Scientist: The target is a flavin reductase family protein from Streptomyces.

Target sequence: MSLLAAPLTIITARDQAGRPWGFTASSVTSASLDPPLVLVGLAHTSSCFTALTKASEFAINILGSDQSALARRFATSGTDRFAGARTQNWPDSLLPHLTEAPVVIRCGMANRITVGDHDLLVGELIGMRRQGEPKPLLWYRREFHSID

Starting minibinder sequence: GEPEPPEGEDEFEVRRRAYRRDPNSEDAREFRKAQREFMKEMKKVQENGGDDEEAKERMLKYWQEILKYNDLFYFFLIDLRAEVLEIRQERRN

Modelled complex:
Amino acid sequence: MSLLAAPLTIITARDQAGRPWGFTASSVTSASLDPPLVLVGLAHTSSCFTALTKASEFAINILGSDQSALARRFATSGTDRFAGARTQNWPDSLLPHLTEAPVVIRCGMANRITVGDHDLLVGELIGMRRQGEPKPLLWYRREFHSID
Amino acid sequence: GEPEPPEGEDEFEVRRRAYRRDPNSEDAREFRKAQREFMKEMKKVQENGGDDEEAKERMLKYWQEILKYNDLFYFFLIDLRAEVLEIRQERRN
Repeated sequence: MSLLAAPLTIITARDQAGRPWGFTASSVTSASLDPPLVLVGLAHTSSCFTALTKASEFAINILGSDQSALARRFATSGTDRFAGARTQNWPDSLLPHLTEAPVVIRCGMANRITVGDHDLLVGELIGMRRQGEPKPLLWYRREFHSID
Repeated sequence: GEPEPPEGEDEFEVRRRAYRRDPNSEDAREFRKAQREFMKEMKKVQENGGDDEEAKERMLKYWQEILKYNDLFYFFLIDLRAEVLEIRQERRN
């Protein structure tokens, strides 16, 4: 089986001081359907490491094909990633999500496992918001792609 | 045999249509097998307080296996709305 293009997401959470954090991820996947568990890889070198490893919730913001600039912003160090992004809190929590993302999954942090130079964040799906039928933004051979 | 898709951009849609036609394909079965093996190893790591380096290594290998089929996960998420609503209703009751 050959490698396939990976849909891109942005993981968002809030730290204990109330600051939003987010990073672009291509390695989000499912560990289980029942219970509904997802996996997110988080490098120990990520600027988001401390915030995400202490968070009780995180959101998975699935990007549409026209959102490559947003994906690049949340993959770039040294800038205020949220300055050019519109966010909203989930209705019954302080969990930030990107209002422009076509699909957002709310996850409770169920587990965190250190493996080598990464932590695997295990999230339980506890909510979802969707706007239309998304055409996912794809990451392939280290480039952004879309399906027309 | 099956026609080969054009370059990588069309490959995603070919697999999406195949998934809709047969969500229990060989690829889907391999995906779920890798998920089960990952969960088995993860439980071993949890039971040993993180001290089982061999289980961690196997867990990482299965995670990489799951990622080979990552478009199947996103196909599932695209269709998830009805199932997620049912889960939420059950938890409220």

Colleague: All structures and binding outcomes here are computed predictions, not laboratory measurements.

Scientist: In the binder's third helix, W63 rests against target G41 and L120. Does W63F favour or disfavour binding?

Colleague: It favours predicted binding, so this design becomes the parent. The pose shifts, and F63 meets target S27, T29, L39 and L120. The smaller ring probably settles more easily against these strands.

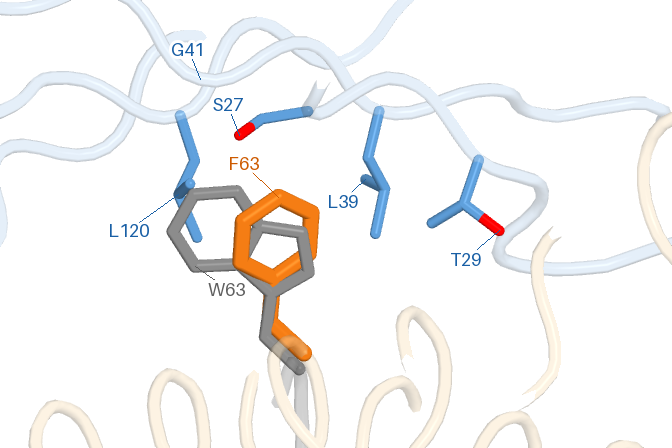
W63F, with the old side chain gray, the new one orange, and target S27, T29, L39, G41 and L120 blue. Here and below, any dashes link polar atoms that lie close in one sampled model; a bond that most other predictions lack is treated as absent in the text.

Scientist: What is the expected outcome of F63Y, which adds a hydroxyl to the ring lying against target S27, T29, L39 and L120?

Colleague: Probably unchanged binding, so the parent keeps F63. The pose moves, and tyrosine hydrogen-bonds to the target's S27 backbone while holding the other contacts. That bond may only repay the cost of taking the hydroxyl out of water.

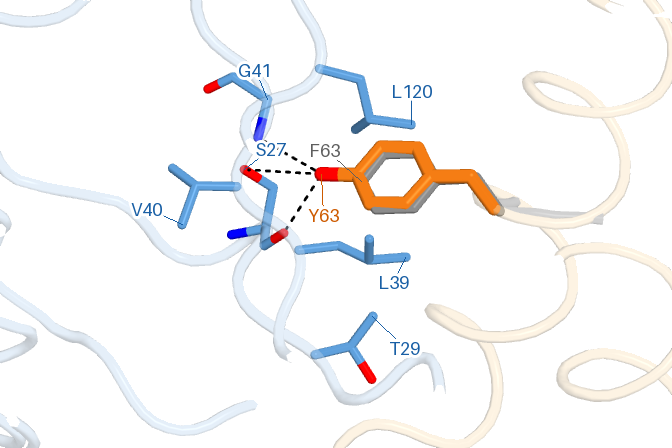
F63Y beside target S27, T29, L39 and L120.

Scientist: Consider M42Y in the second helix, where the methionine touches target I113. Does it raise, lower or preserve binding?

Colleague: It raises predicted binding and is carried forward. Y42 keeps I113 and reaches target N111 and V122. Its broad ring likely covers more of this partly hydrophobic surface, outweighing a lost hydrogen bond from binder K56 to the target's T114 backbone.

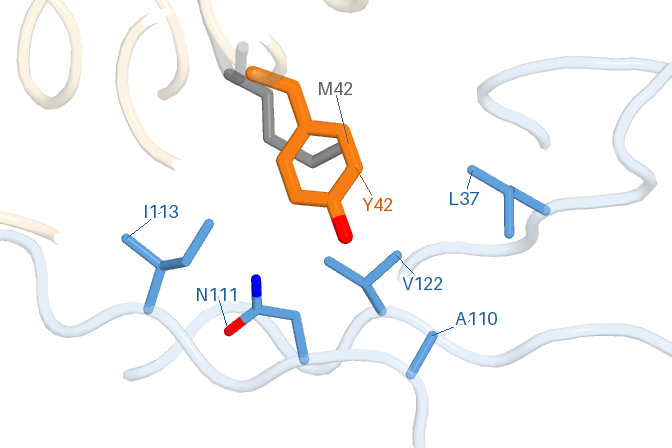
M42Y beside target N111, I113 and V122.

Scientist: Next is V14E+L60F+A82P. Binder V14 has no lasting target contact, L60 in the third helix meets target V115, and A82 grazes target R130. Does this design retain, exceed or fall short of the parent's binding?

Colleague: It is predicted to exceed it, and all three mutations enter the parent. F60 adds target H118 to V115, while E14 and P82 engage no more than their predecessors. Elsewhere, binder M59 gains target L120 and binder L85 gains target M128. The wider reach of F60 is a plausible cause, but no design isolates it.

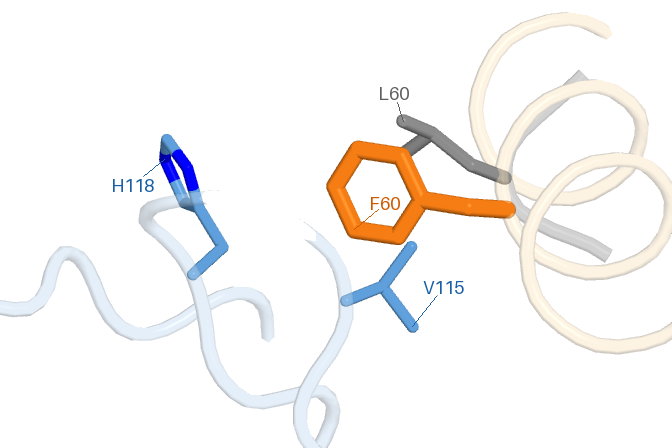
L60F beside target V115 and H118.

Scientist: In the fourth helix, I78 nestles against target I62, V103 and I105. Does I78L favour or disfavour binding?

Colleague: Neither, by prediction, so I78 stays. Leucine leaves that hydrophobic cluster for target P136, and its backbone hydrogen-bonds to target R130. Binder Y74 loses its hold on target P134 and P136, while other contacts form. The gains and losses seem to cancel.

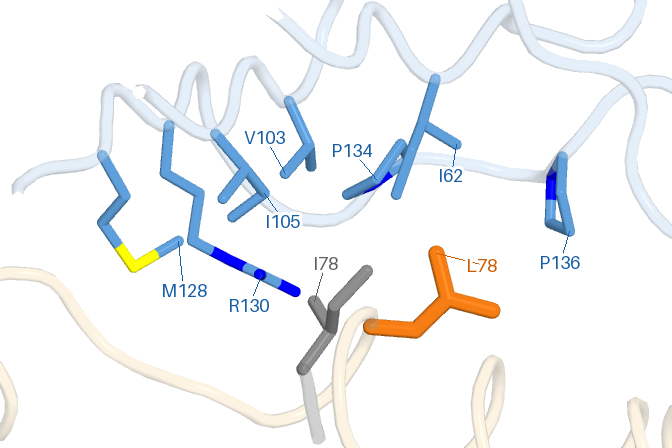
I78L among target I62, V103, I105, R130 and P136.

Scientist: Further along that helix, Q89 just brushes target M128. What should we expect from Q89K?

Colleague: Probably unchanged binding, and the parent stands. Lysine finds no lasting partner, so the added charge presumably has little to act on.

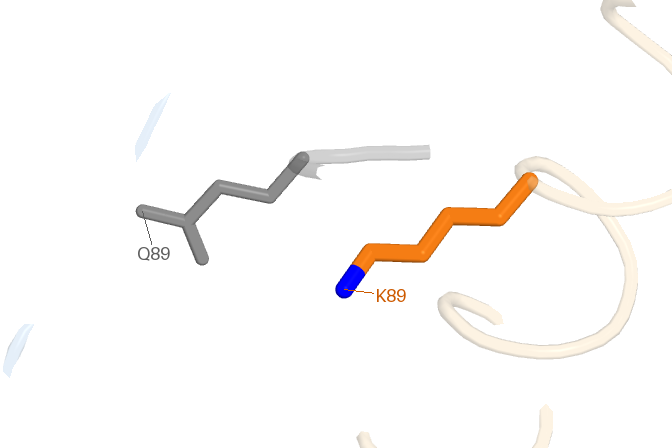
Q89K, with the old binder laid onto the new pose and no target residue close enough to draw.

Scientist: In the current parent, F63 contacts target S27, T29, L39, G41 and L120. Does F63I raise, lower or preserve binding?

Colleague: It lowers predicted binding and is dropped. The pose shifts, and isoleucine keeps only L39 and L120. Binder M59 and L67 also lose target L120 and S27, respectively. Hydrophobicity alone appears insufficient: a short, branched side chain doesn't span the surface a flat ring covers.

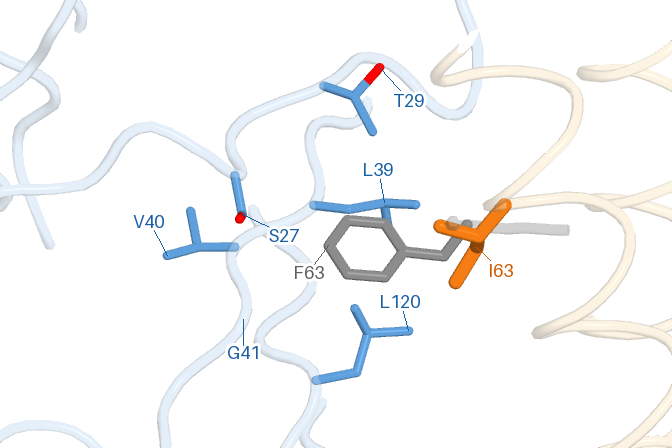
F63I beside target S27, T29, L39, G41 and L120.

Scientist: Q35, in the second helix, hydrogen-bonds to the target's S30 backbone and touches A31. Does Q35E retain, exceed or fall short of the parent's binding?

Colleague: It falls short in the prediction, so Q35 remains. Glutamate keeps A31 but bonds to the S30 side chain in place of the backbone. Unlike glutamine's amide, its carboxylate cannot donate a hydrogen bond, and partly burying a charge may add to the cost.

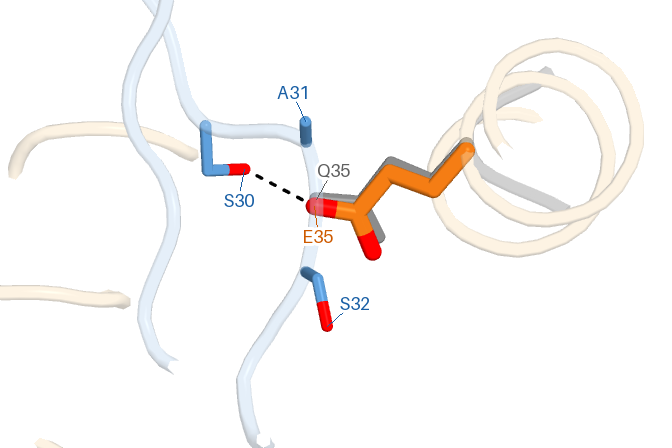
Q35E beside target S30, A31 and S32.

Scientist: Take D71A+I78L+R81P, all in the fourth helix. D71 skims target A5 and P7, I78 sits against target I62, V103 and I105, and R81 grazes target L33. Does the combination favour or disfavour binding?

Colleague: It is predicted to do neither, and none is kept. A71 and P81 have no stable contacts. L78 again leaves the cluster and bonds through its backbone to target R130, this time touching P134. Proline can disrupt a helix, yet no net penalty shows here.

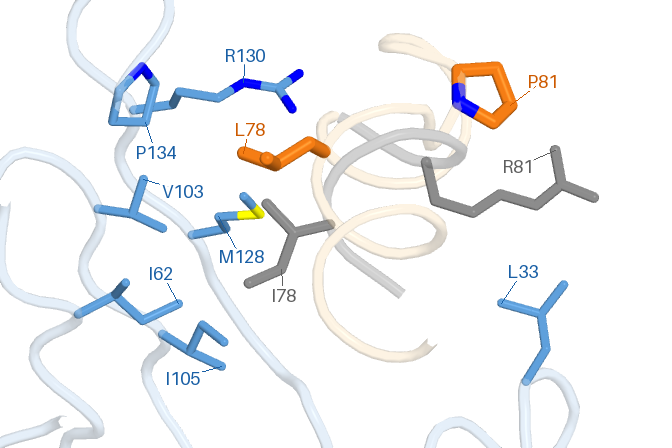
I78L and R81P near target L33, I62, V103, I105, R130 and P134.

Scientist: Y19, in the first helix, has no persistent contact with the target. What is the expected outcome of Y19K?

Colleague: Probably unchanged binding, so Y19 stays. Lysine makes no lasting contact either. The pose shifts and contacts are traded elsewhere, but this position seems to contribute little directly.

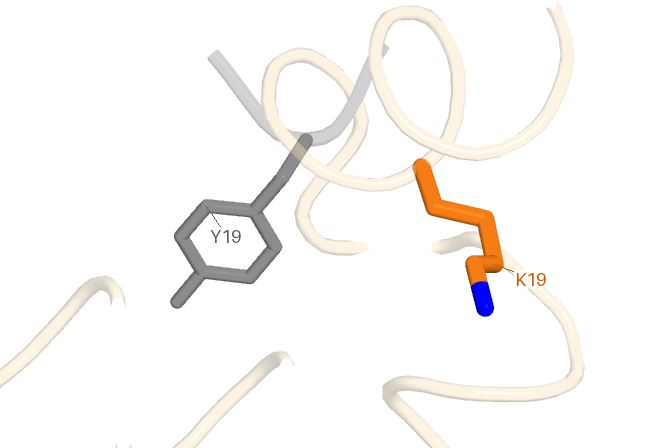
Y19K, with no target residue near enough to draw.

Scientist: Consider L85Y in the fourth helix, where the leucine lies against target L125 and M128. Does it raise, lower or preserve binding?

Colleague: It preserves predicted binding and isn't adopted. Tyrosine holds neither contact, which suggests this patch carries little of the interface.

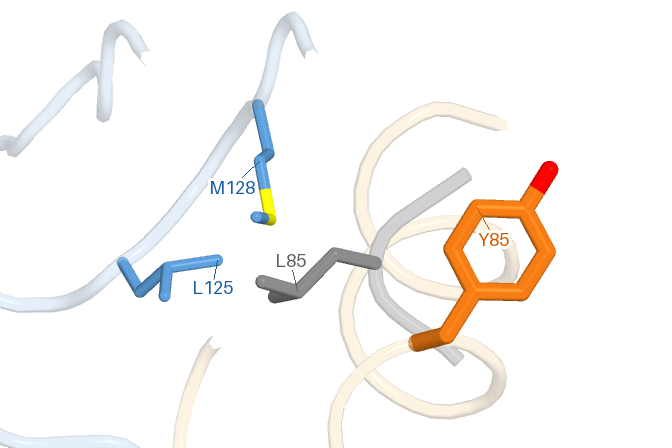
L85Y near target L125 and M128.

Scientist: Now F38L+K56I+F63L. Binder F38, in the second helix, touches target A31, L39 and L120. K56 meets target I113, and F63 spans target S27, T29, L39, G41 and L120. How does this design compare with the parent?

Colleague: Its predicted binding falls far short, and it is discarded. The complex is too uncertain to assign new contacts. Both phenylalanines share target L39 and L120, so shrinking them together may hollow out the interface core, though the blame cannot be divided among the three mutations.

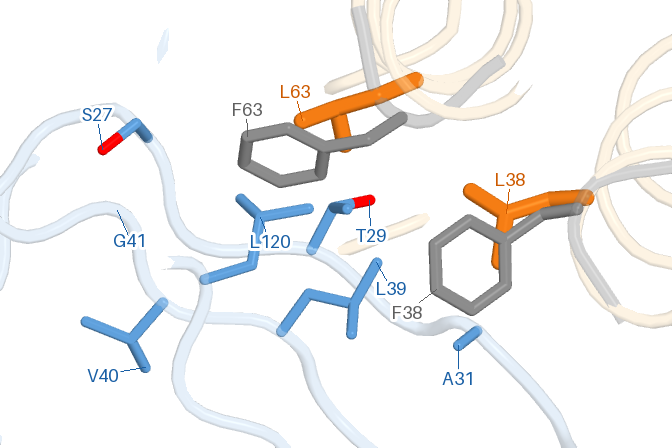
F63L and F38L near target S27, T29, A31, L39, G41 and L120.

Scientist: Near the binder's N-terminus, E9 lightly touches target S65, K135 and L138. Does E9D favour or disfavour binding?

Colleague: Neither, in the prediction, so E9 is kept. Aspartate rests against L138. The same charge on a shorter side chain probably matters little at the rim.

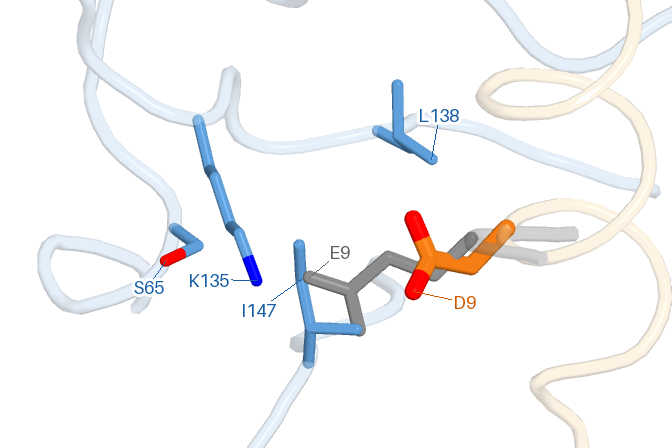
E9D near target S65, K135 and L138.

Scientist: And what is expected of E11Q, where the first-helix glutamate only grazes target L4?

Colleague: Probably unchanged binding, leaving the parent as it is. Glutamine grazes L4 too, and the negative charge appears dispensable.

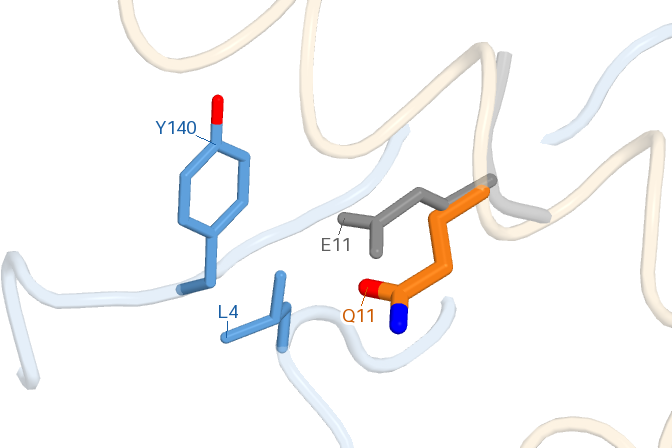
E11Q near target L4 and Y140.

Scientist: Consider E11D+E13T+F63N. Binder E11 and E13 skim target L4 and K135, respectively, while F63 covers target S27, T29, L39, G41 and L120. Does this raise, lower or preserve binding?

Colleague: It lowers predicted binding sharply and is set aside. D11 and T13 make no lasting contacts, and N63 keeps only L39. The pose shifts, with binder M59 losing target L120 and binder F60 losing target H118. A small polar residue on this largely nonpolar patch is the likeliest cause, consistent with F63I, although it isn't tested alone.

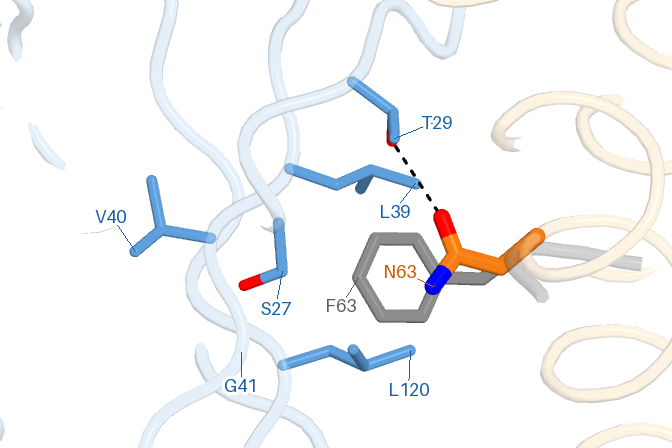
F63N beside target S27, T29, L39, G41 and L120.

Scientist: Which design is best overall?

Colleague: The one carrying V14E+M42Y+L60F+W63F+A82P. Its predicted binding is far better than the starting design's, and its interface is modelled with confidence.

Final sequence: GEPEPPEGEDEFEERRRAYRRDPNSEDAREFRKAQREFMKEYKKVQENGGDDEEAKERMFKYFQEILKYNDLFYFFLIDLRPEVLEIRQERRN

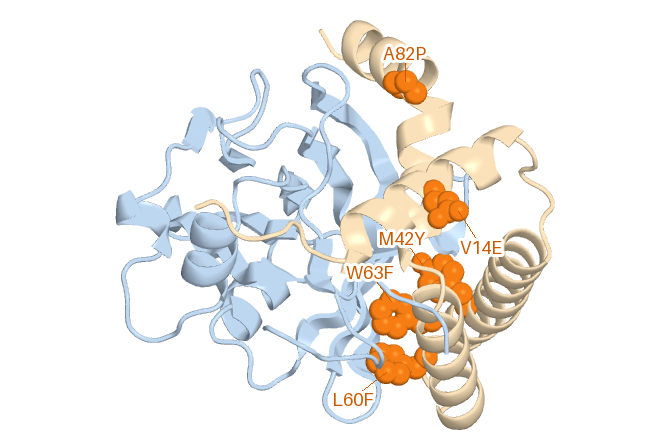
The final complex, with the target pale blue, the binder pale orange and side chains that differ from the start as orange spheres.

Scientist: What does this target want from a binder?

Colleague: The predictions favour aromatic rings laid against its strands. Binder position 63 is best served by phenylalanine or tyrosine, covering target T29, L39 and L120, with F38 sharing the L39 and L120 patch. Position 42 prefers tyrosine to methionine against target N111, I113 and V122. Phenylalanine at 60 suits target V115 and H118, though its own contribution is uncertain. Position 35 prefers glutamine, which bonds to the target's S30 backbone.

In the fourth helix, F73 lies along target V28, T29 and S30, and Y74 meets target P7, I62 and P136, but neither is varied. Binder positions 9, 11, 19, 78, 85 and 89 tolerate the substitutions tried, without gain.

The predictions argue against glutamate at 35 and against tryptophan or isoleucine at 63. The largest modelled losses come from combinations that replace the ring at 63 with leucine or asparagine.